# Editing a nanobody against a Stenotrophomonas Sel1 repeat-containing protein

The target, a Sel1 repeat-containing protein from Stenotrophomonas: MNLPTQMTTVFERLLNDGQITAALEHIRAHLDSDSGEAVFLAAHLSISGETSEVFEEHSIRQLRAAAAKSYAPAILQLGMRYLFGDSVEIDVARAATCFKSAAEAGYPPAMYEYGLALLHGKGVKQARTEARAWIRRAAEGGDETAQEFVLAYGLMHAGD

The starting nanobody and initial template, numbered sequentially along its chain: QVQLVESGGGLVQAGGSLRLSCAASGYTRIIQSTGWYRQAPGKERELVAGITSSSGSTYYADSVKGRFTISRDNAKNTVYLQMNSLKPEDTAVYYCAAKSLLLPSTKYWGQGTQVTVSS

The two are predicted to dock like this:
Amino acid sequence: MNLPTQMTTVFERLLNDGQITAALEHIRAHLDSDSGEAVFLAAHLSISGETSEVFEEHSIRQLRAAAAKSYAPAILQLGMRYLFGDSVEIDVARAATCFKSAAEAGYPPAMYEYGLALLHGKGVKQARTEARAWIRRAAEGGDETAQEFVLAYGLMHAGD
Amino acid sequence: QVQLVESGGGLVQAGGSLRLSCAASGYTRIIQSTGWYRQAPGKERELVAGITSSSGSTYYADSVKGRFTISRDNAKNTVYLQMNSLKPEDTAVYYCAAKSLLLPSTKYWGQGTQVTVSS
Repeated sequence: MNLPTQMTTVFERLLNDGQITAALEHIRAHLDSDSGEAVFLAAHLSISGETSEVFEEHSIRQLRAAAAKSYAPAILQLGMRYLFGDSVEIDVARAATCFKSAAEAGYPPAMYEYGLALLHGKGVKQARTEARAWIRRAAEGGDETAQEFVLAYGLMHAGD
Repeated sequence: QVQLVESGGGLVQAGGSLRLSCAASGYTRIIQSTGWYRQAPGKERELVAGITSSSGSTYYADSVKGRFTISRDNAKNTVYLQMNSLKPEDTAVYYCAAKSLLLPSTKYWGQGTQVTVSS
């Protein structure tokens, strides 16, 4: 299972309602079966009394584990960490590889990020035509940021 | 629920400055990034500036680069937009929006705050 399911939608709703224990219970059986989605969701839960440093240590481990299971949102998030050096050394080439992998798995947010990397030649050789195609696919797949980019690109670059 | 509330809009003369605030509440740990958007009458909403929750990396639209600065105060869960050298074409409703780490294809939106720049 490489893409988010209703499990993620329910999990986020429970967090938004302040129901942390219910959110954990919602994914518990799937953690027992080592689901990449469930592991990724668990990476966003903090336990009572832990410091930010302790949280970040286990969160990055869970993120890497979910990415190793080919869960596209985890691969994207790991790529963003390489892009900004968040708990890892900056590695823009590895970031672009992560974005490409998650984009090819059909994950619209990753299609947008890979498109940006191609547009600006960040970690990958610049390829503007391919970049716009990926961003258009992200927009068609429901990514709001990509949809806004497509509208702004047309408005700001009227000749394109 | 993650909720965003903007403040700091108003009427200002061209060349003036304003600072907008976007205060977040709820389970903010899932916020990946926060951005400021604007929508002028009869135009599409456009991205103005953004900041990531992790490293604090920023980005800006070309039309505001050098004039606007986005920043954050993590203790207050608040993102700011400092707007300097304001022009009449900056007149718009300004919205903040936050992307979720879990479902980043859609955003949480604020109600918006009006900024009017007079000649």

Every structure and outcome here comes from computational prediction, not from an experiment.

## R29F and S105D

How do R29F and S105D change modelled binding?

Prediction: They erode it sharply. In the template, CDR1's Arg29 rests against target Ser46 and Phe55, while CDR3's Ser105 forms a backbone-to-backbone hydrogen bond with target Glu144. The variant has no reliable placement, and neither edit can be singled out.

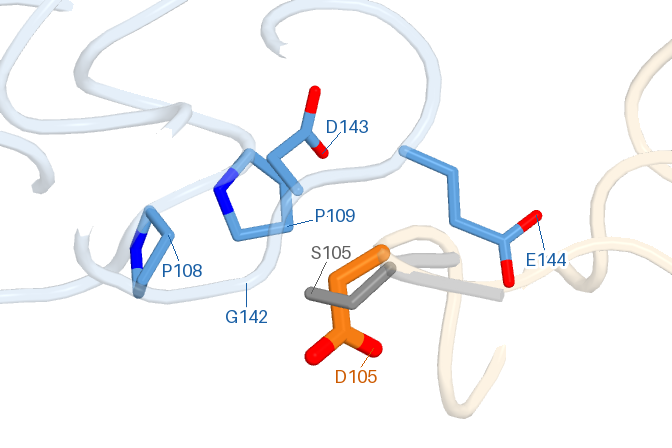
S105D near target Gly142, Asp143 and Glu144, with the old side chain gray, the new one orange and target residues blue. Here and below, any dashes link polar atoms that lie close in one sampled model; a bond that most other predictions lack is treated as absent in the text.

## L101P and S105Y

Is the L101P, S105Y variant predicted to bind more tightly than the template?

Prediction: No; binding is much weaker, with no dependable pose. CDR3's Leu101 normally lies against target His44 and Gln77. Proline could distort the loop, or tyrosine could crowd the backbone bond at 105.

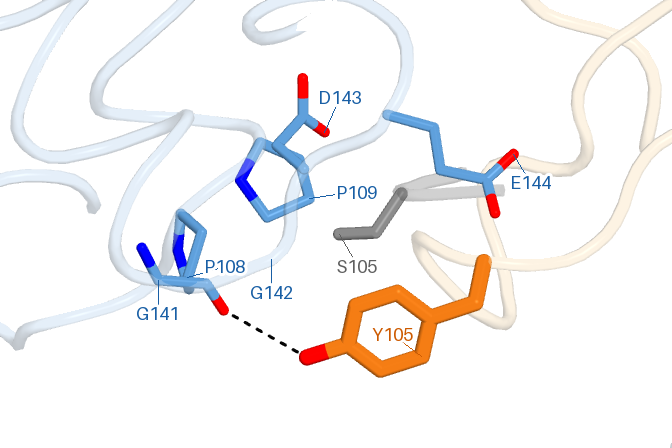
S105Y near target Pro108, Pro109 and Glu144.

## T52R and S105D

Might the T52R, S105D variant be expected to bind more poorly?

Prediction: Yes, poorer binding is expected. CDR2's Thr52 packs against target Phe84, whereas arginine only grazes target Met80. Asp105 loses the bond to target Glu144 and just brushes Gly142. Both charges may be misplaced, one on a hydrophobic patch and one beside acids.

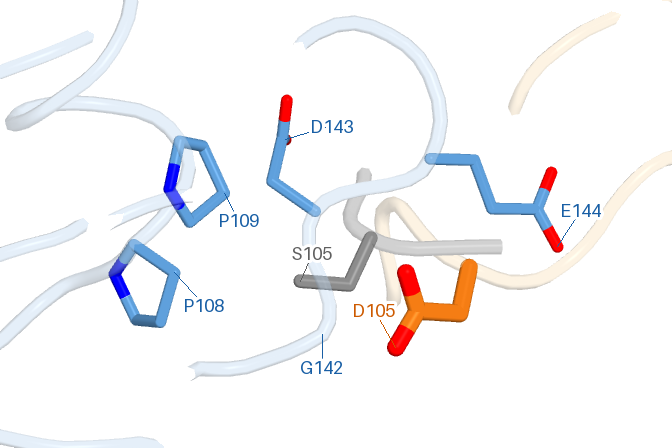
S105D beside target Gly142, Asp143 and Glu144.

## P104L

What is the expected binding outcome of P104L?

Prediction: Probably greatly diminished binding. CDR3's Pro104 sits against target Tyr107 and Pro109, and with leucine no convincing complex emerges. The proline ring likely both fits this surface and holds the loop in shape.

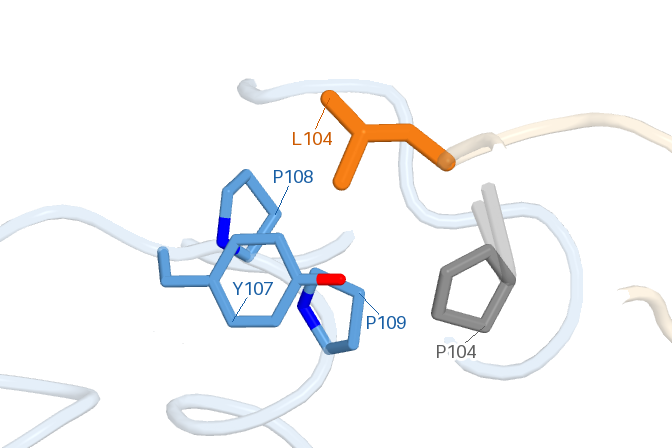
P104L with target Tyr107, Pro108 and Pro109.

## S105G and K107D

In the model, do S105G and K107D tighten or loosen the complex?

Prediction: They loosen it severely, leaving the pose uncertain. CDR3's Lys107 hydrogen-bonds to target Thr145 and forms a salt bridge with Glu148. Aspartate may repel that glutamate, while glycine may make the loop too flexible.

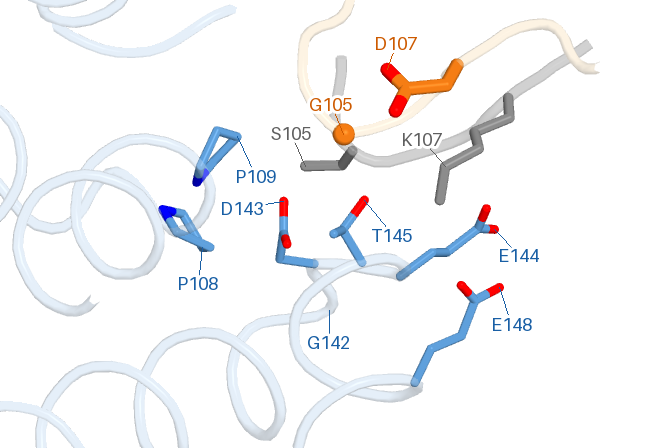
S105G and K107D near target Glu144, Thr145 and Glu148.

## T106L

How does T106L change modelled binding?

Prediction: It erodes binding badly. CDR3's Thr106 leans on target Glu144, and the leucine variant cannot be placed with confidence. A purely hydrophobic side chain may be a poor neighbor for this acid.

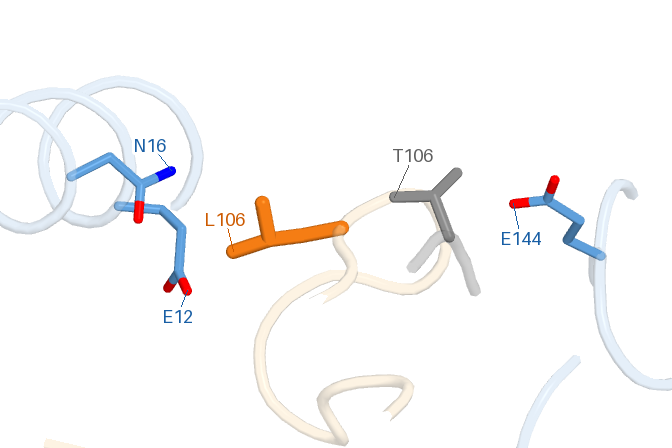
T106L with target Glu12, Asn16 and Glu144.

## S105K

Is the S105K variant predicted to bind more tightly than the template?

Prediction: No; binding is far weaker, and no trustworthy pose remains. A positive charge might seem suited to target Asp143 and Glu144, but binder position 105 probably needs a small side chain that lets the two backbones meet.

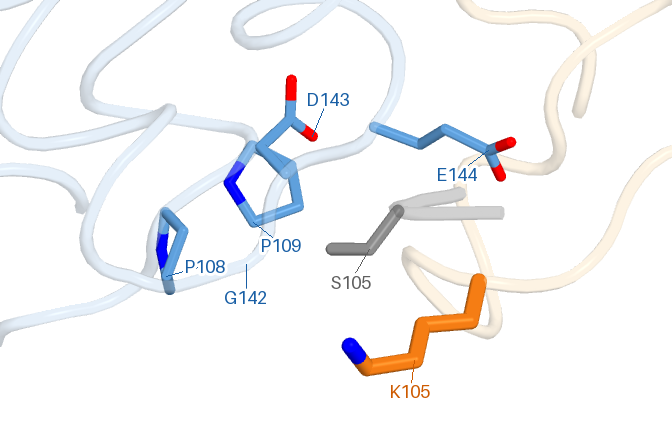
S105K near target Gly142, Asp143 and Glu144.

## I30L and L101V

Might the I30L, L101V variant be expected to bind more poorly?

Prediction: No; it should bind better. CDR1's Ile30 touches target Glu12, whereas leucine reaches Leu15 and His44, plausibly a better home for a hydrocarbon. Val101 keeps its predecessor's contacts with target His44 and Gln77. Binder Gln32 and Ser105 gain hydrogen bonds to target Gln77 and Asp143, respectively, though a few other contacts lapse. The edits share the credit, and both enter the template.

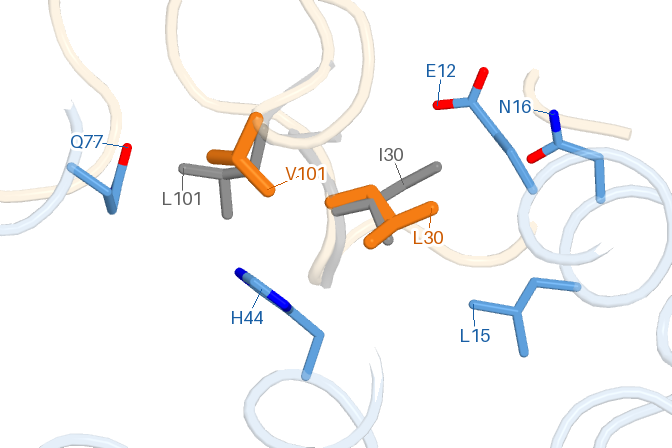
I30L and L101V among target Glu12, Leu15, His44 and Gln77.

## T52W and T106K

What is the expected binding outcome of T52W with T106K?

Prediction: Probably improved binding. Where binder Thr52 meets only target Phe84, tryptophan's broad ring also covers Met80. Lys106 keeps threonine's contact with target Glu144 and adds a salt bridge, while binder Lys107 loses its bond to target Thr145. Either edit could explain the gain, and both are carried forward.

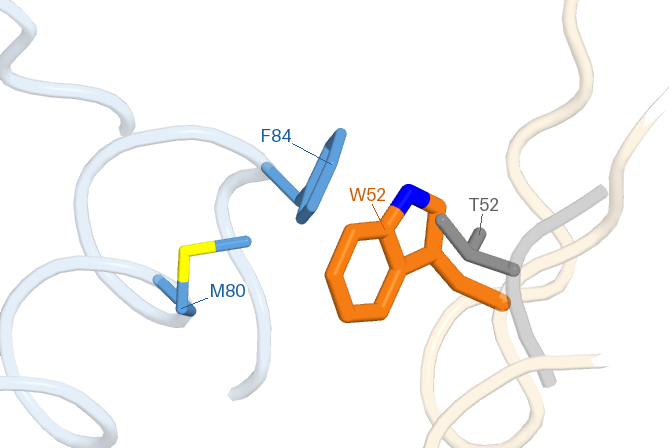
T52W with target Met80 and Phe84.

## K107L

In the model, does K107L tighten or loosen the complex?

Prediction: It tightens the complex. Leucine gives up lysine's salt bridge to target Glu148, but keeps the backbone bond to Glu144 and now packs against that residue. The binder's framework takes over at Glu148: Arg45 forms a salt bridge, and Tyr37 and Trp109 close in. Removing the lysine seems to make room for them. K107L joins the template.

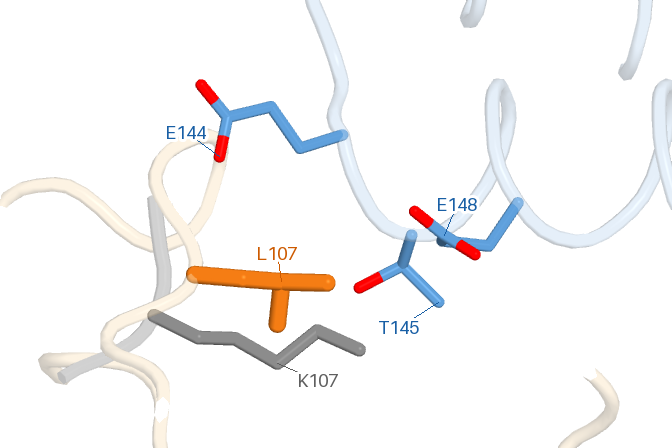
K107L with target Glu144, Thr145 and Glu148.

## L103Y and P104L

How do L103Y and P104L change modelled binding?

Prediction: They erode it. At CDR3 position 103, tyrosine keeps target Thr8 but trades Pro4 for Glu12. Leu104 keeps target Pro109 but trades Tyr107 for Leu76. Binder Tyr27 also loses its hydrogen bonds to target Asn16 and His44, suggesting that the disturbance spreads to CDR1.

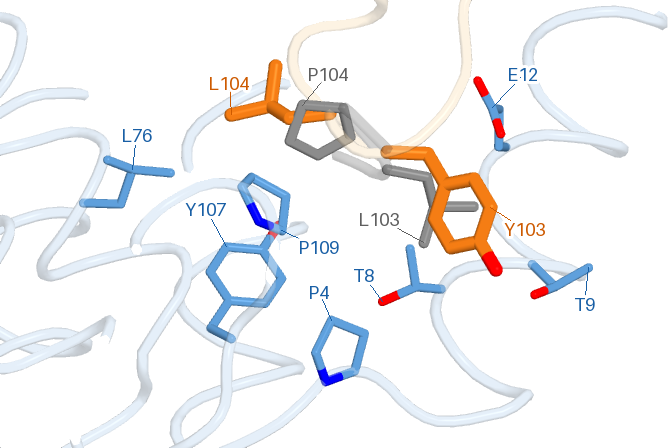
L103Y and P104L among target Pro4, Thr8, Glu12, Leu76, Tyr107 and Pro109.

## P104I

Is the P104I variant predicted to bind more tightly than the template?

Prediction: No; binding is much weaker. Isoleucine also abandons target Tyr107 for Leu76 while keeping Pro109. In CDR1, Tyr27 lets go of target Asn16, and Leu30 of target His44. Hydrophobic character alone apparently cannot replace proline's shape.

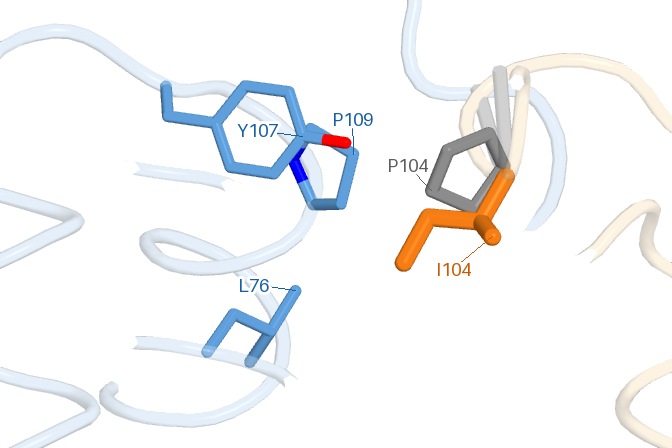
P104I with target Leu76, Tyr107 and Pro109.

## S105Y and K106R

Might the S105Y, K106R variant be expected to bind more poorly?

Prediction: Yes, far poorer binding is expected. Tyr105 keeps the backbone bond to target Glu144 and spreads over Tyr107, Pro108 and Pro109, but loses serine's hydrogen bond to Asp143. Arg106 hardly reaches target Glu144, so lysine's salt bridge disappears. The added packing seems not to repay these polar losses.

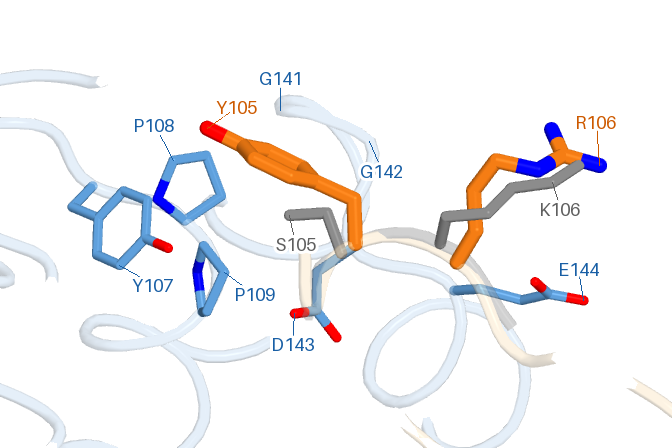
S105Y and K106R near target Tyr107, Pro109, Asp143 and Glu144.

## S57D

What is the expected binding outcome of S57D?

Prediction: Probably unchanged binding. Aspartate at this CDR2 position touches target Phe84 just as serine does, perhaps leaving its charge in water. The template keeps serine.

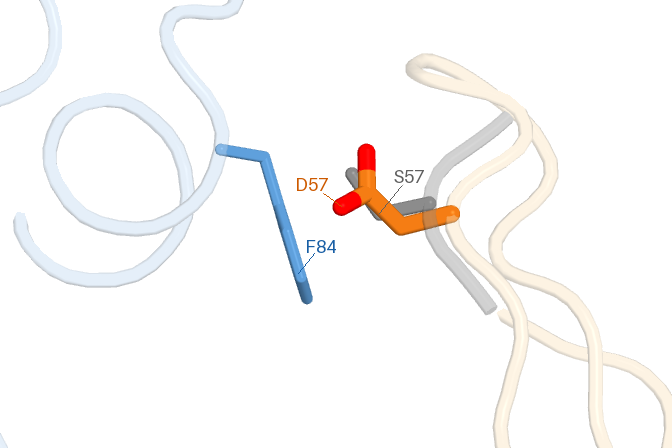
S57D beside target Phe84.

## R29P

In the model, does R29P tighten or loosen the complex?

Prediction: Neither; the complex holds about as well. Binder Arg29 rests on target Phe55, while proline finds no lasting partner, and binder Tyr27 loses hydrogen bonds to target Asn16 and His44. The contacts do not explain why this costs so little. Arginine stays.

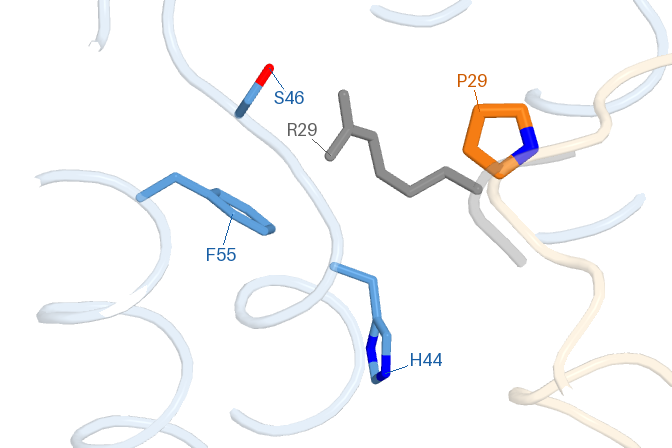
R29P near target His44, Ser46 and Phe55.

## L102E

How does L102E change modelled binding?

Prediction: It erodes binding drastically, leaving no credible pose. CDR3's Leu102 nestles among target Phe11, Glu12, Phe40, Leu41 and His44. Glutamate would likely bury a negative charge in this largely hydrophobic pocket, next to another acid.

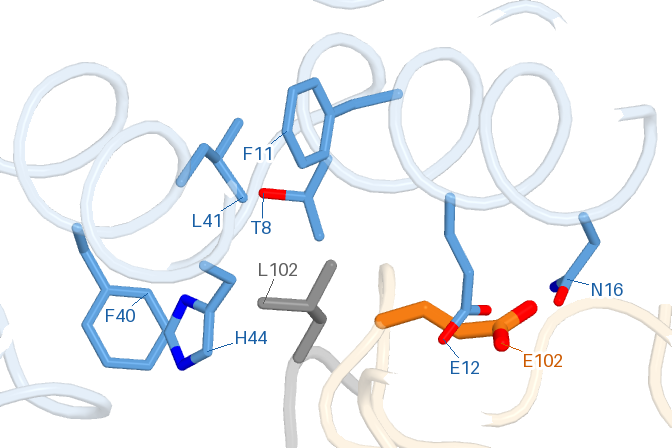
L102E, laid onto the template's pose, among target Phe11, Glu12, Phe40, Leu41 and His44.

## S100P and L102R

Is the S100P, L102R variant predicted to bind more tightly than the template?

Prediction: No; binding is far weaker, and the placement is unreliable. Proline lacks the hydroxyl of CDR3's Ser100, which hydrogen-bonds to target Glu12. Arginine brings charge and length to the pocket that binder Leu102 fills. Either could be responsible.

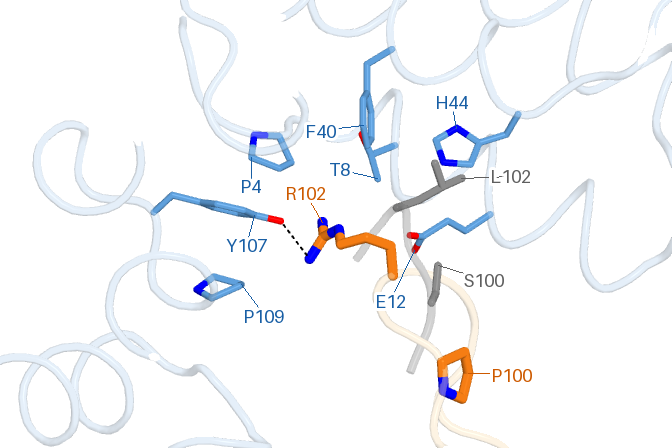
L102R and S100P near target Glu12, Phe40 and His44.

## P104R

Might the P104R variant be expected to bind more poorly?

Prediction: Yes, much poorer binding is expected. Arginine keeps target Pro109 but exchanges Tyr107 for Leu76. Binder Ser105 loses its hydrogen bond to target Asp143, and binder Leu30 slips off His44. As with leucine and isoleucine, losing the ring probably unsettles the loop.

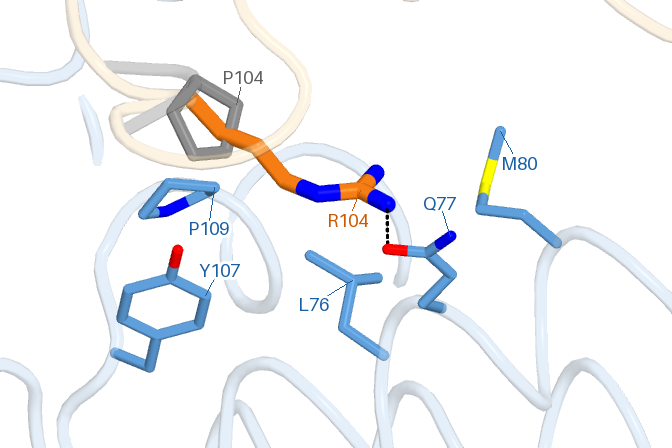
P104R with target Leu76, Tyr107 and Pro109.

## What the predictions favor

The best design carries I30L, T52W, L101V, T106K and K107L. Its modelled interface is confident, and it is predicted to bind far better than the starting nanobody.

Its sequence: QVQLVESGGGLVQAGGSLRLSCAASGYTRLIQSTGWYRQAPGKERELVAGIWSSSGSTYYADSVKGRFTISRDNAKNTVYLQMNSLKPEDTAVYYCAAKSVLLPSKLYWGQGTQVTVSS

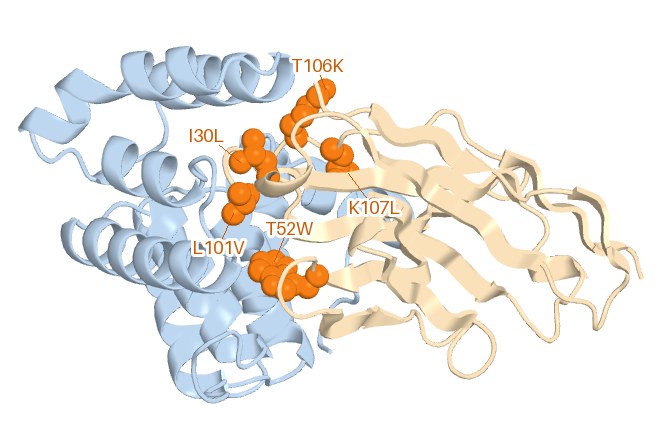
The whole final complex, with the target pale blue, the binder pale orange and side chains that differ from the start as orange spheres.

The predictions favor an interface centered on the binder's CDR3. Leu102 fills the hydrophobic pocket around target Phe11, Phe40 and Leu41, flanked by a compact Val101 and by Ser100, which bonds to target Glu12. Rigid Pro104 meets target Tyr107 and Pro109. Small, polar Ser105 bonds to target Asp143 and Glu144, and positive Lys106 pairs with Glu144. Uncharged Leu107 leaves target Glu148 to the binder's framework Arg45.

Beyond that loop, the favored design has aliphatic Leu30 against target Leu15 and His44, and aromatic Trp52 over target Met80 and Phe84, though each arrives with a partner edit. Binder positions 29 and 57 tolerate proline and aspartate, respectively, without gain.

In the binder, the predictions argue against charge at 102, replacing Pro104 or Ser105, and leucine at 106. Paired edits also cast doubt on proline at 100 or 101, arginine at 52 or 106, and an acid at 107.